Sequence variants of a nanobody designed against a HicA toxin

The target is a bacterial addiction module toxin of the HicA family.

Target sequence: MPRIPPIKADKLIKIFLRNGFILKRIKGSHHILVNNEGEKRVIIPYHQGKTLGKGLTVSIIKDAGLTPEEFLKLLRKK

Starting nanobody, numbered sequentially rather than by an antibody scheme: EVQLVESGGGLVQPGGSLTLSCAASGFTFSSTYMAWYRQAPGKKRELVAYIINDGITSYMKSVKGRFTISRDNAKNSVYLQMNSLRAEDTAVYYCAADEPGKKGPYWGQGTLVTVSS

Predicted structure:
Amino acid sequence: MPRIPPIKADKLIKIFLRNGFILKRIKGSHHILVNNEGEKRVIIPYHQGKTLGKGLTVSIIKDAGLTPEEFLKLLRKK
Amino acid sequence: EVQLVESGGGLVQPGGSLTLSCAASGFTFSSTYMAWYRQAPGKKRELVAYIINDGITSYMKSVKGRFTISRDNAKNSVYLQMNSLRAEDTAVYYCAADEPGKKGPYWGQGTLVTVSS
């Protein structure tokens, strides 16, 4: 599995919004994003300045239906 | 102190248009994600439209193509252009600010939109 770098929650949210996800709901600190068909759903905890834990980041990427390699391509896009 | 003040609500006929405005102060507006929510009587508050600090937008399915969210960072304001209004769009509309790295969102007091013949 390619190494996923540390990522802040706000950066991860931006990546998903740019790549076929919409923000469906904010519940407390949790941002709930879905893809256009609603079949993929991710929950991103959005806390002040925190980098997401590695395990949580990998789980979120998997829930989005992405391989680590696919996600790294999105991370490199500017 | 954060303040969000909505305006532009009112009574409008079906098929009509309204523009909602939200004036913001007390935070760095240009770095803040902004949103419109609505709450109809007896319903839960729902996200209508969202705009991030670099201008990417997101809409709930039922308003996509009819509503447009925009922002003017020079005026610290966010707008919701609502076209082709339907009775089911009747609700109190709330401006919300979702500041990156902060607990949120912050809420305005709401502005009422009534769509009725």

Binding has not been measured; all structures and effects described here are computed predictions.

The starting nanobody serves as the first template, and its CDR2 edit Y59G is predicted to diminish binding. Y59 only grazes target I22, yet the variant cannot be placed reliably on the toxin. Glycine may loosen the strand carrying binder S58, which hydrogen-bonds to the backbone of target L23.

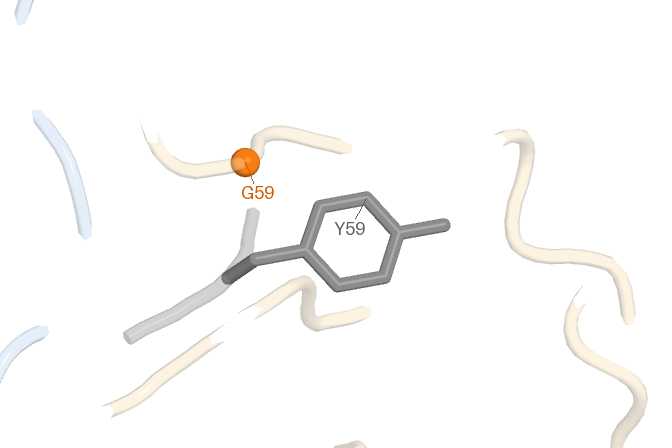
Y59G, with the old side chain gray and the new orange; target residues, blue elsewhere, are too distant to appear. Each close-up shows one of several predicted models, with close polar atoms joined by dashes; the text counts only contacts that most of the models share.

I56T, also in CDR2, is predicted to diminish binding. I56 rests against target L17 and R18, whereas threonine leaves the binding mode uncertain. A smaller, more polar side chain probably covers the leucine and the arginine's aliphatic stem less well.

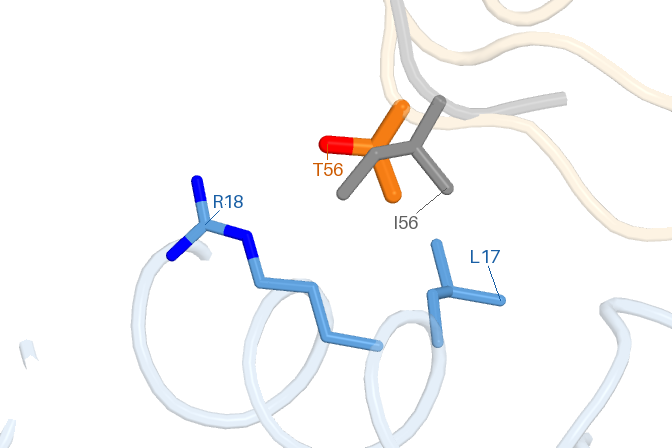
I56T beside target L17 and R18.

Together, D54Y in CDR2 and P100L in CDR3 are predicted to diminish binding. In the template, D54 has no consistent partner and P100 lies against target Y46. No dependable complex emerges for the variant, and neither edit can be singled out.

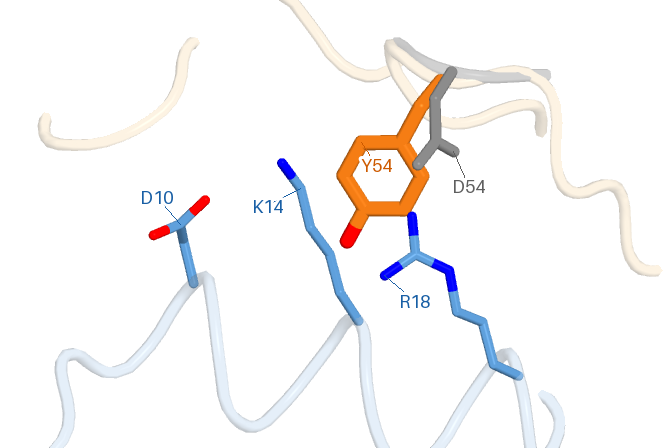
D54Y, superimposed near target D10, K14 and R18.

Combining Y33K in CDR1 with I56W and the CDR3 edit D98S is predicted to diminish binding. Binder Y33 brushes target D10, I56 covers target L17 and R18, and D98 contacts target I26 while hydrogen-bonding to target H31. The variant's placement is uncertain; excess bulk at 56 or loss of the hydrogen bond could contribute.

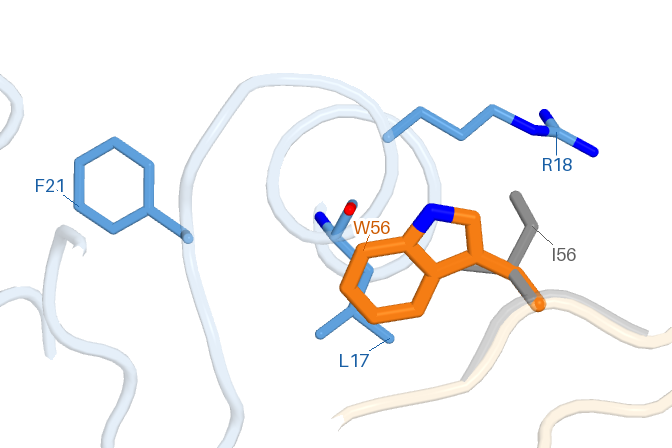
I56W, superimposed near target L17, R18 and F21.

The CDR3 pair K102R and K103S is predicted to boost binding, and this variant becomes the template. Neither lysine engages the toxin steadily, whereas R102 skims target G28 and S29, and S103 skims G28. Such faint contacts do little to explain the gain.

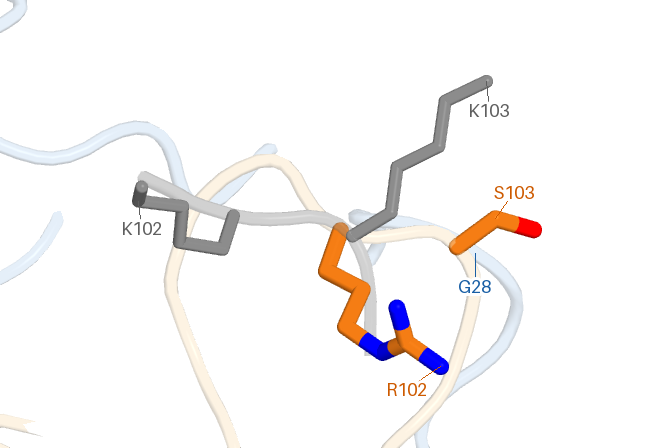
K102R and K103S near target G28.

Removing two CDR2 hydroxyls through Y50F and Y59F is predicted to diminish binding. Binder Y50 sits against target L17, L23 and I26 and hydrogen-bonds to target H31, while Y59 hardly reaches target I22. Phenylalanine cannot form that bond, but with paired edits and no reliable placement, the cause remains open.

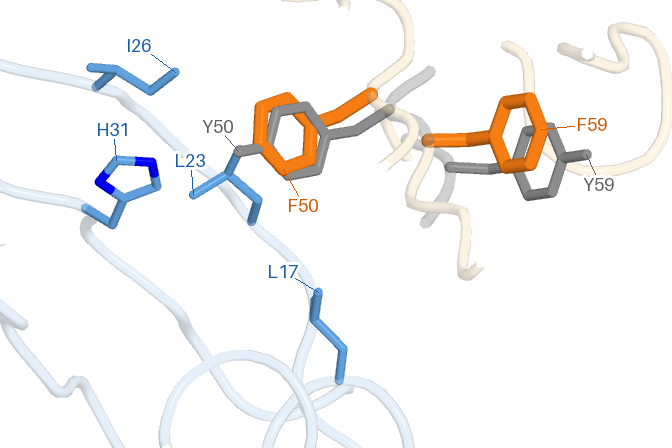
Y50F and Y59F with target L17, L23, I26 and H31.

A variant with P100L, G101Y and S103T in CDR3 is predicted to boost binding, and all three edits carry forward. The new residues make no steady contacts, giving up the packing of P100 against target Y46, H47 and Q48 and the backbone bond from G101 to Y46. Binder D98 also leaves target I26. In exchange, binder S31 hydrogen-bonds to target Q48, and binder Y33 to the backbone of target D10, suggesting that a rearranged CDR3 lets CDR1 engage.

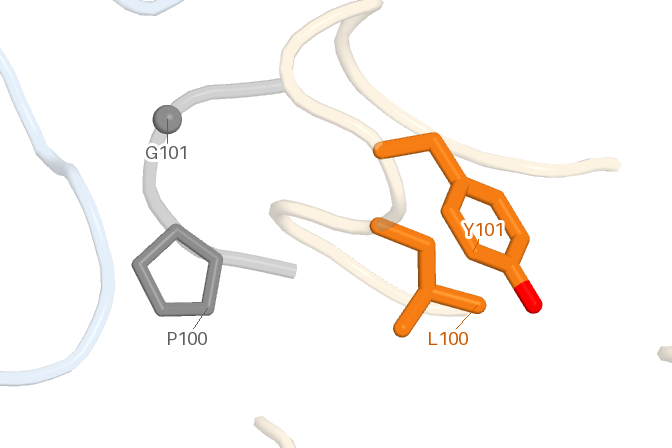
P100L and G101Y, with no target residue near enough to draw.

Y33H with T103K is predicted to boost binding, giving the next template. H33 keeps the tyrosine's contact with target Y46 but loses those with target D10, and position 103 stays free. Binder Y50 and K61 gain packing against target I26 and I22, respectively. This may outweigh a new approach between like charges, binder R102 and target K50, although the edits' separate roles are unresolved.

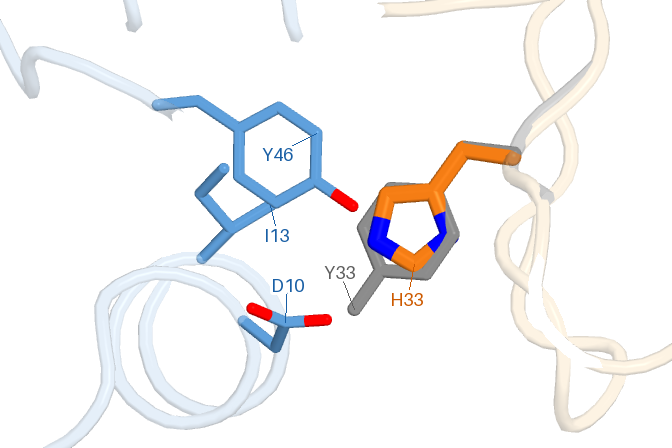
Y33H with target D10, I13 and Y46.

Y50A, E99H and L100I are jointly predicted to diminish binding sharply. Binder Y50 covers target L23 and I26, E99 lies along target Y46 and H47, and L100 just reaches target Q48. The variant has no well-defined placement, plausibly in part because alanine cannot cover the hydrophobic patch beneath the tyrosine.

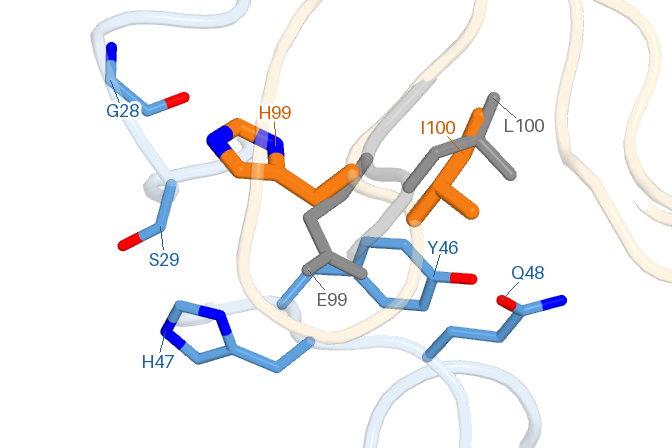
E99H and L100I near target Y46, H47 and Q48.

The single CDR2 edit I52T is predicted to boost binding and enters the template. Both side chains contact target K14, but with threonine, binder N53 hydrogen-bonds to K14 and binder H33 to target D10. Binder R102 also parts from target K50. The smaller, polar residue may let its neighbours settle against this charged helix.

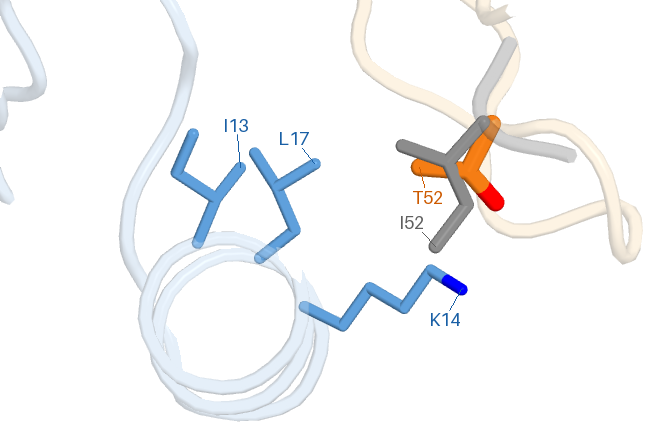
I52T beside target I13, K14 and L17.

Pairing Y50E with R102S is predicted to diminish binding greatly. Y50 spans target L17, L23 and I26, while R102 only brushes target H47. The variant's geometry is uncertain, but a carboxylate facing three aliphatic side chains is the likelier liability.

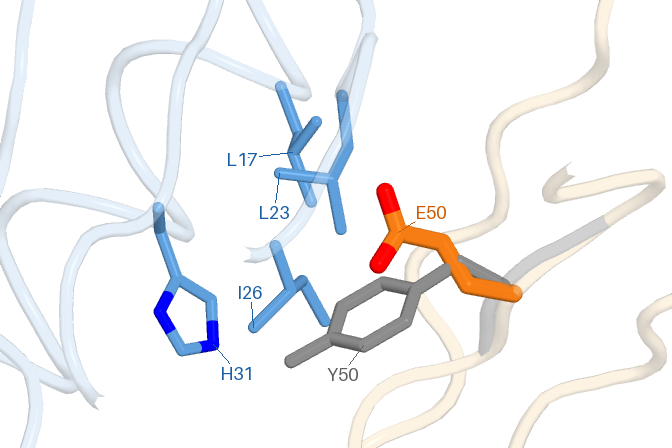
Y50E, superimposed near target L17, L23, I26 and H31.

The combination of Y50W, I56Q and E99H is predicted to diminish binding markedly. W50 retains target L17 and L23 but trades I26 for I13. Q56 leaves target L17 and hydrogen-bonds to target R18 and the K14 backbone, while H99 bonds to the backbone of target Y46 instead of Q48. The new polar contacts may not repay the disturbed hydrophobic packing, though the size of the loss is not evident from the contacts.

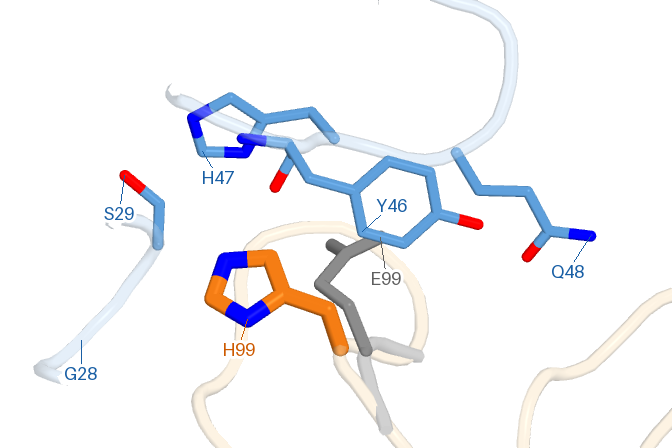
E99H among target S29, Y46, H47 and Q48.

S31T with I56W is predicted to diminish binding substantially. Binder T31 preserves the serine's hydrogen bonds to target Q48, but W56 holds only target R18, losing K14 and L17. This points to a poor fit of the indole against the helix, although the edit is not tested alone.

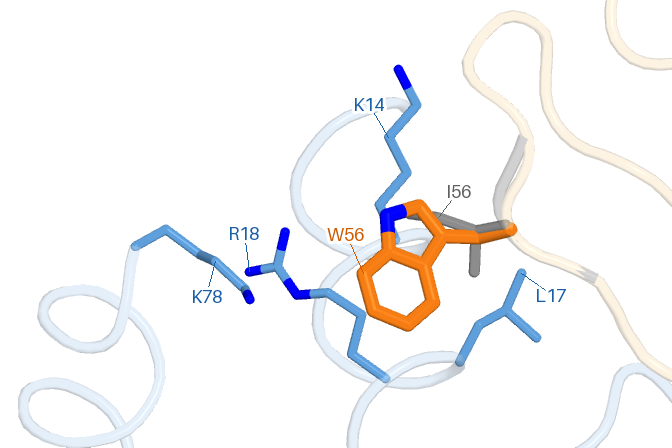
I56W with target K14, L17, R18 and K78.

Introduced together, H33N, I56V and L100E are predicted to diminish binding. N33 loses the bond to target D10 and most contact with target Y46, and V56 falls short of target K14. E100 hydrogen-bonds to target H47 and the Q48 backbone, but binder E99 loses its hold on that loop, so one glutamate seems merely to displace the other.

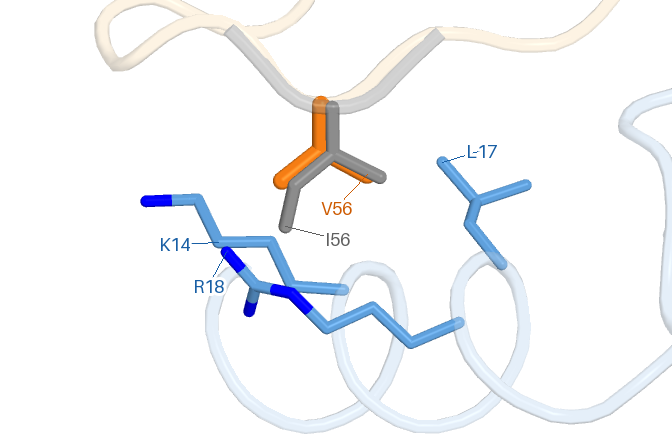
I56V, one of the three edits, with target K14, L17 and R18.

On its own, I56V is predicted to leave binding essentially unchanged, and the template keeps isoleucine. Valine retains target L17 and R18 while losing K14, and binder R102 again nears target K50. The K14 contact at this position thus appears dispensable, implicating H33N, L100E or both in the preceding loss.

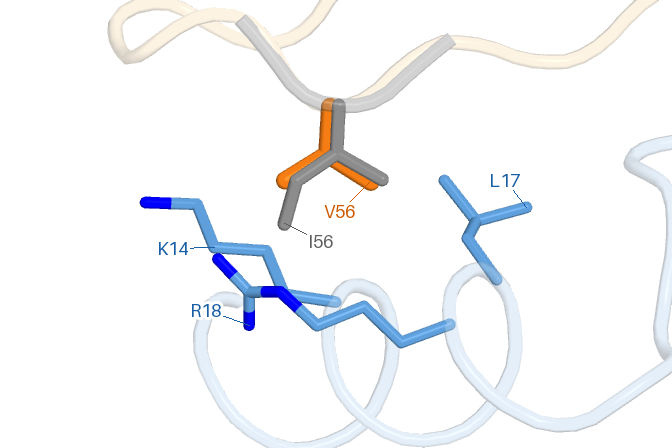
I56V alone, with target K14, L17 and R18.

S31G plus D98F is predicted to diminish binding severely. Binder G31 loses the hydrogen bonds to target Q48, and binder E99 also releases the Q48 backbone. F98 meets target I26 instead of H31 and Y46, leaving binder Y50 to bond with target H31. Weaker anchoring of the target's Y46–Q48 loop is a plausible cause, to which either edit may contribute.

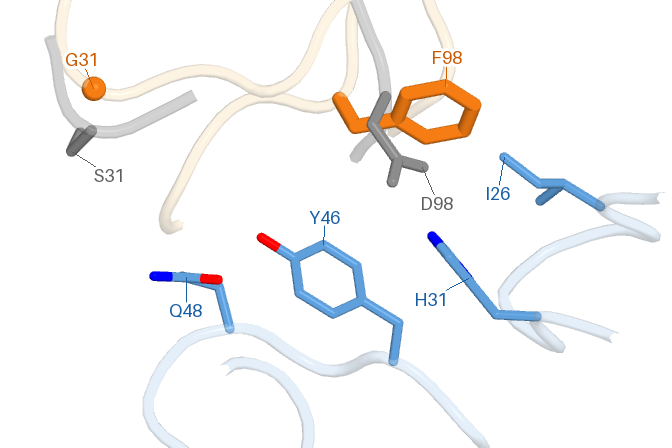
D98F and S31G with target I26, H31, Y46 and Q48.

The best design carries Y33H, I52T, P100L, G101Y and K102R, with position 103 back at lysine. Together these edits are predicted to boost binding greatly over the start, and the interface is modelled with confidence.

Final sequence: EVQLVESGGGLVQPGGSLTLSCAASGFTFSSTHMAWYRQAPGKKRELVAYITNDGITSYMKSVKGRFTISRDNAKNSVYLQMNSLRAEDTAVYYCAADELYRKGPYWGQGTLVTVSS

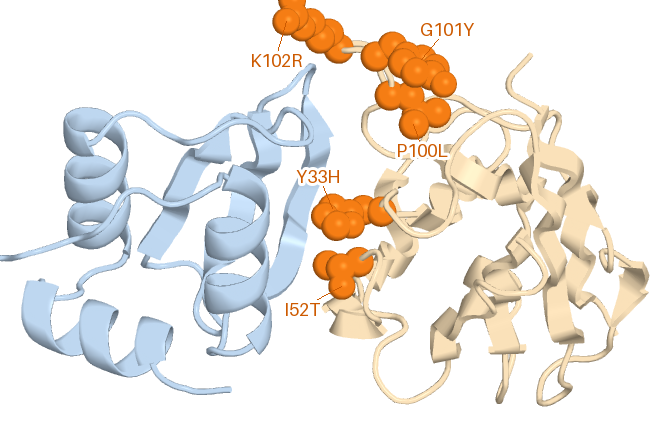
The final complex, with the target pale blue, the binder pale orange and side chains that differ from the start as orange spheres.

For this target, the predictions favor a hydrophobic centre with polar contacts around it. The centre calls for tyrosine at binder position 50, over target L17, L23 and I26, and a compact aliphatic residue, isoleucine or valine, at 56 against target L17 and R18. Framework L47 adds packing to target L23, whose backbone bonds to binder S58.

At the charged helix, threonine is favored over isoleucine at binder position 52, with N53 hydrogen-bonding to target K14, D54 forming a salt bridge to it, and H33 bonding to target D10. Binder S31, D98 and E99 supply the hydroxyl and acidic groups that hold target H31 and the Y46–Q48 loop. Binder positions 100 to 103 seem to act indirectly.

The predictions disfavor glycine at binder position 59 and threonine at 56. On the less direct evidence of combined edits, they also disfavor replacing Y50, placing tryptophan or glutamine at 56, and removing the hydrogen bonds made by binder S31, H33 and D98.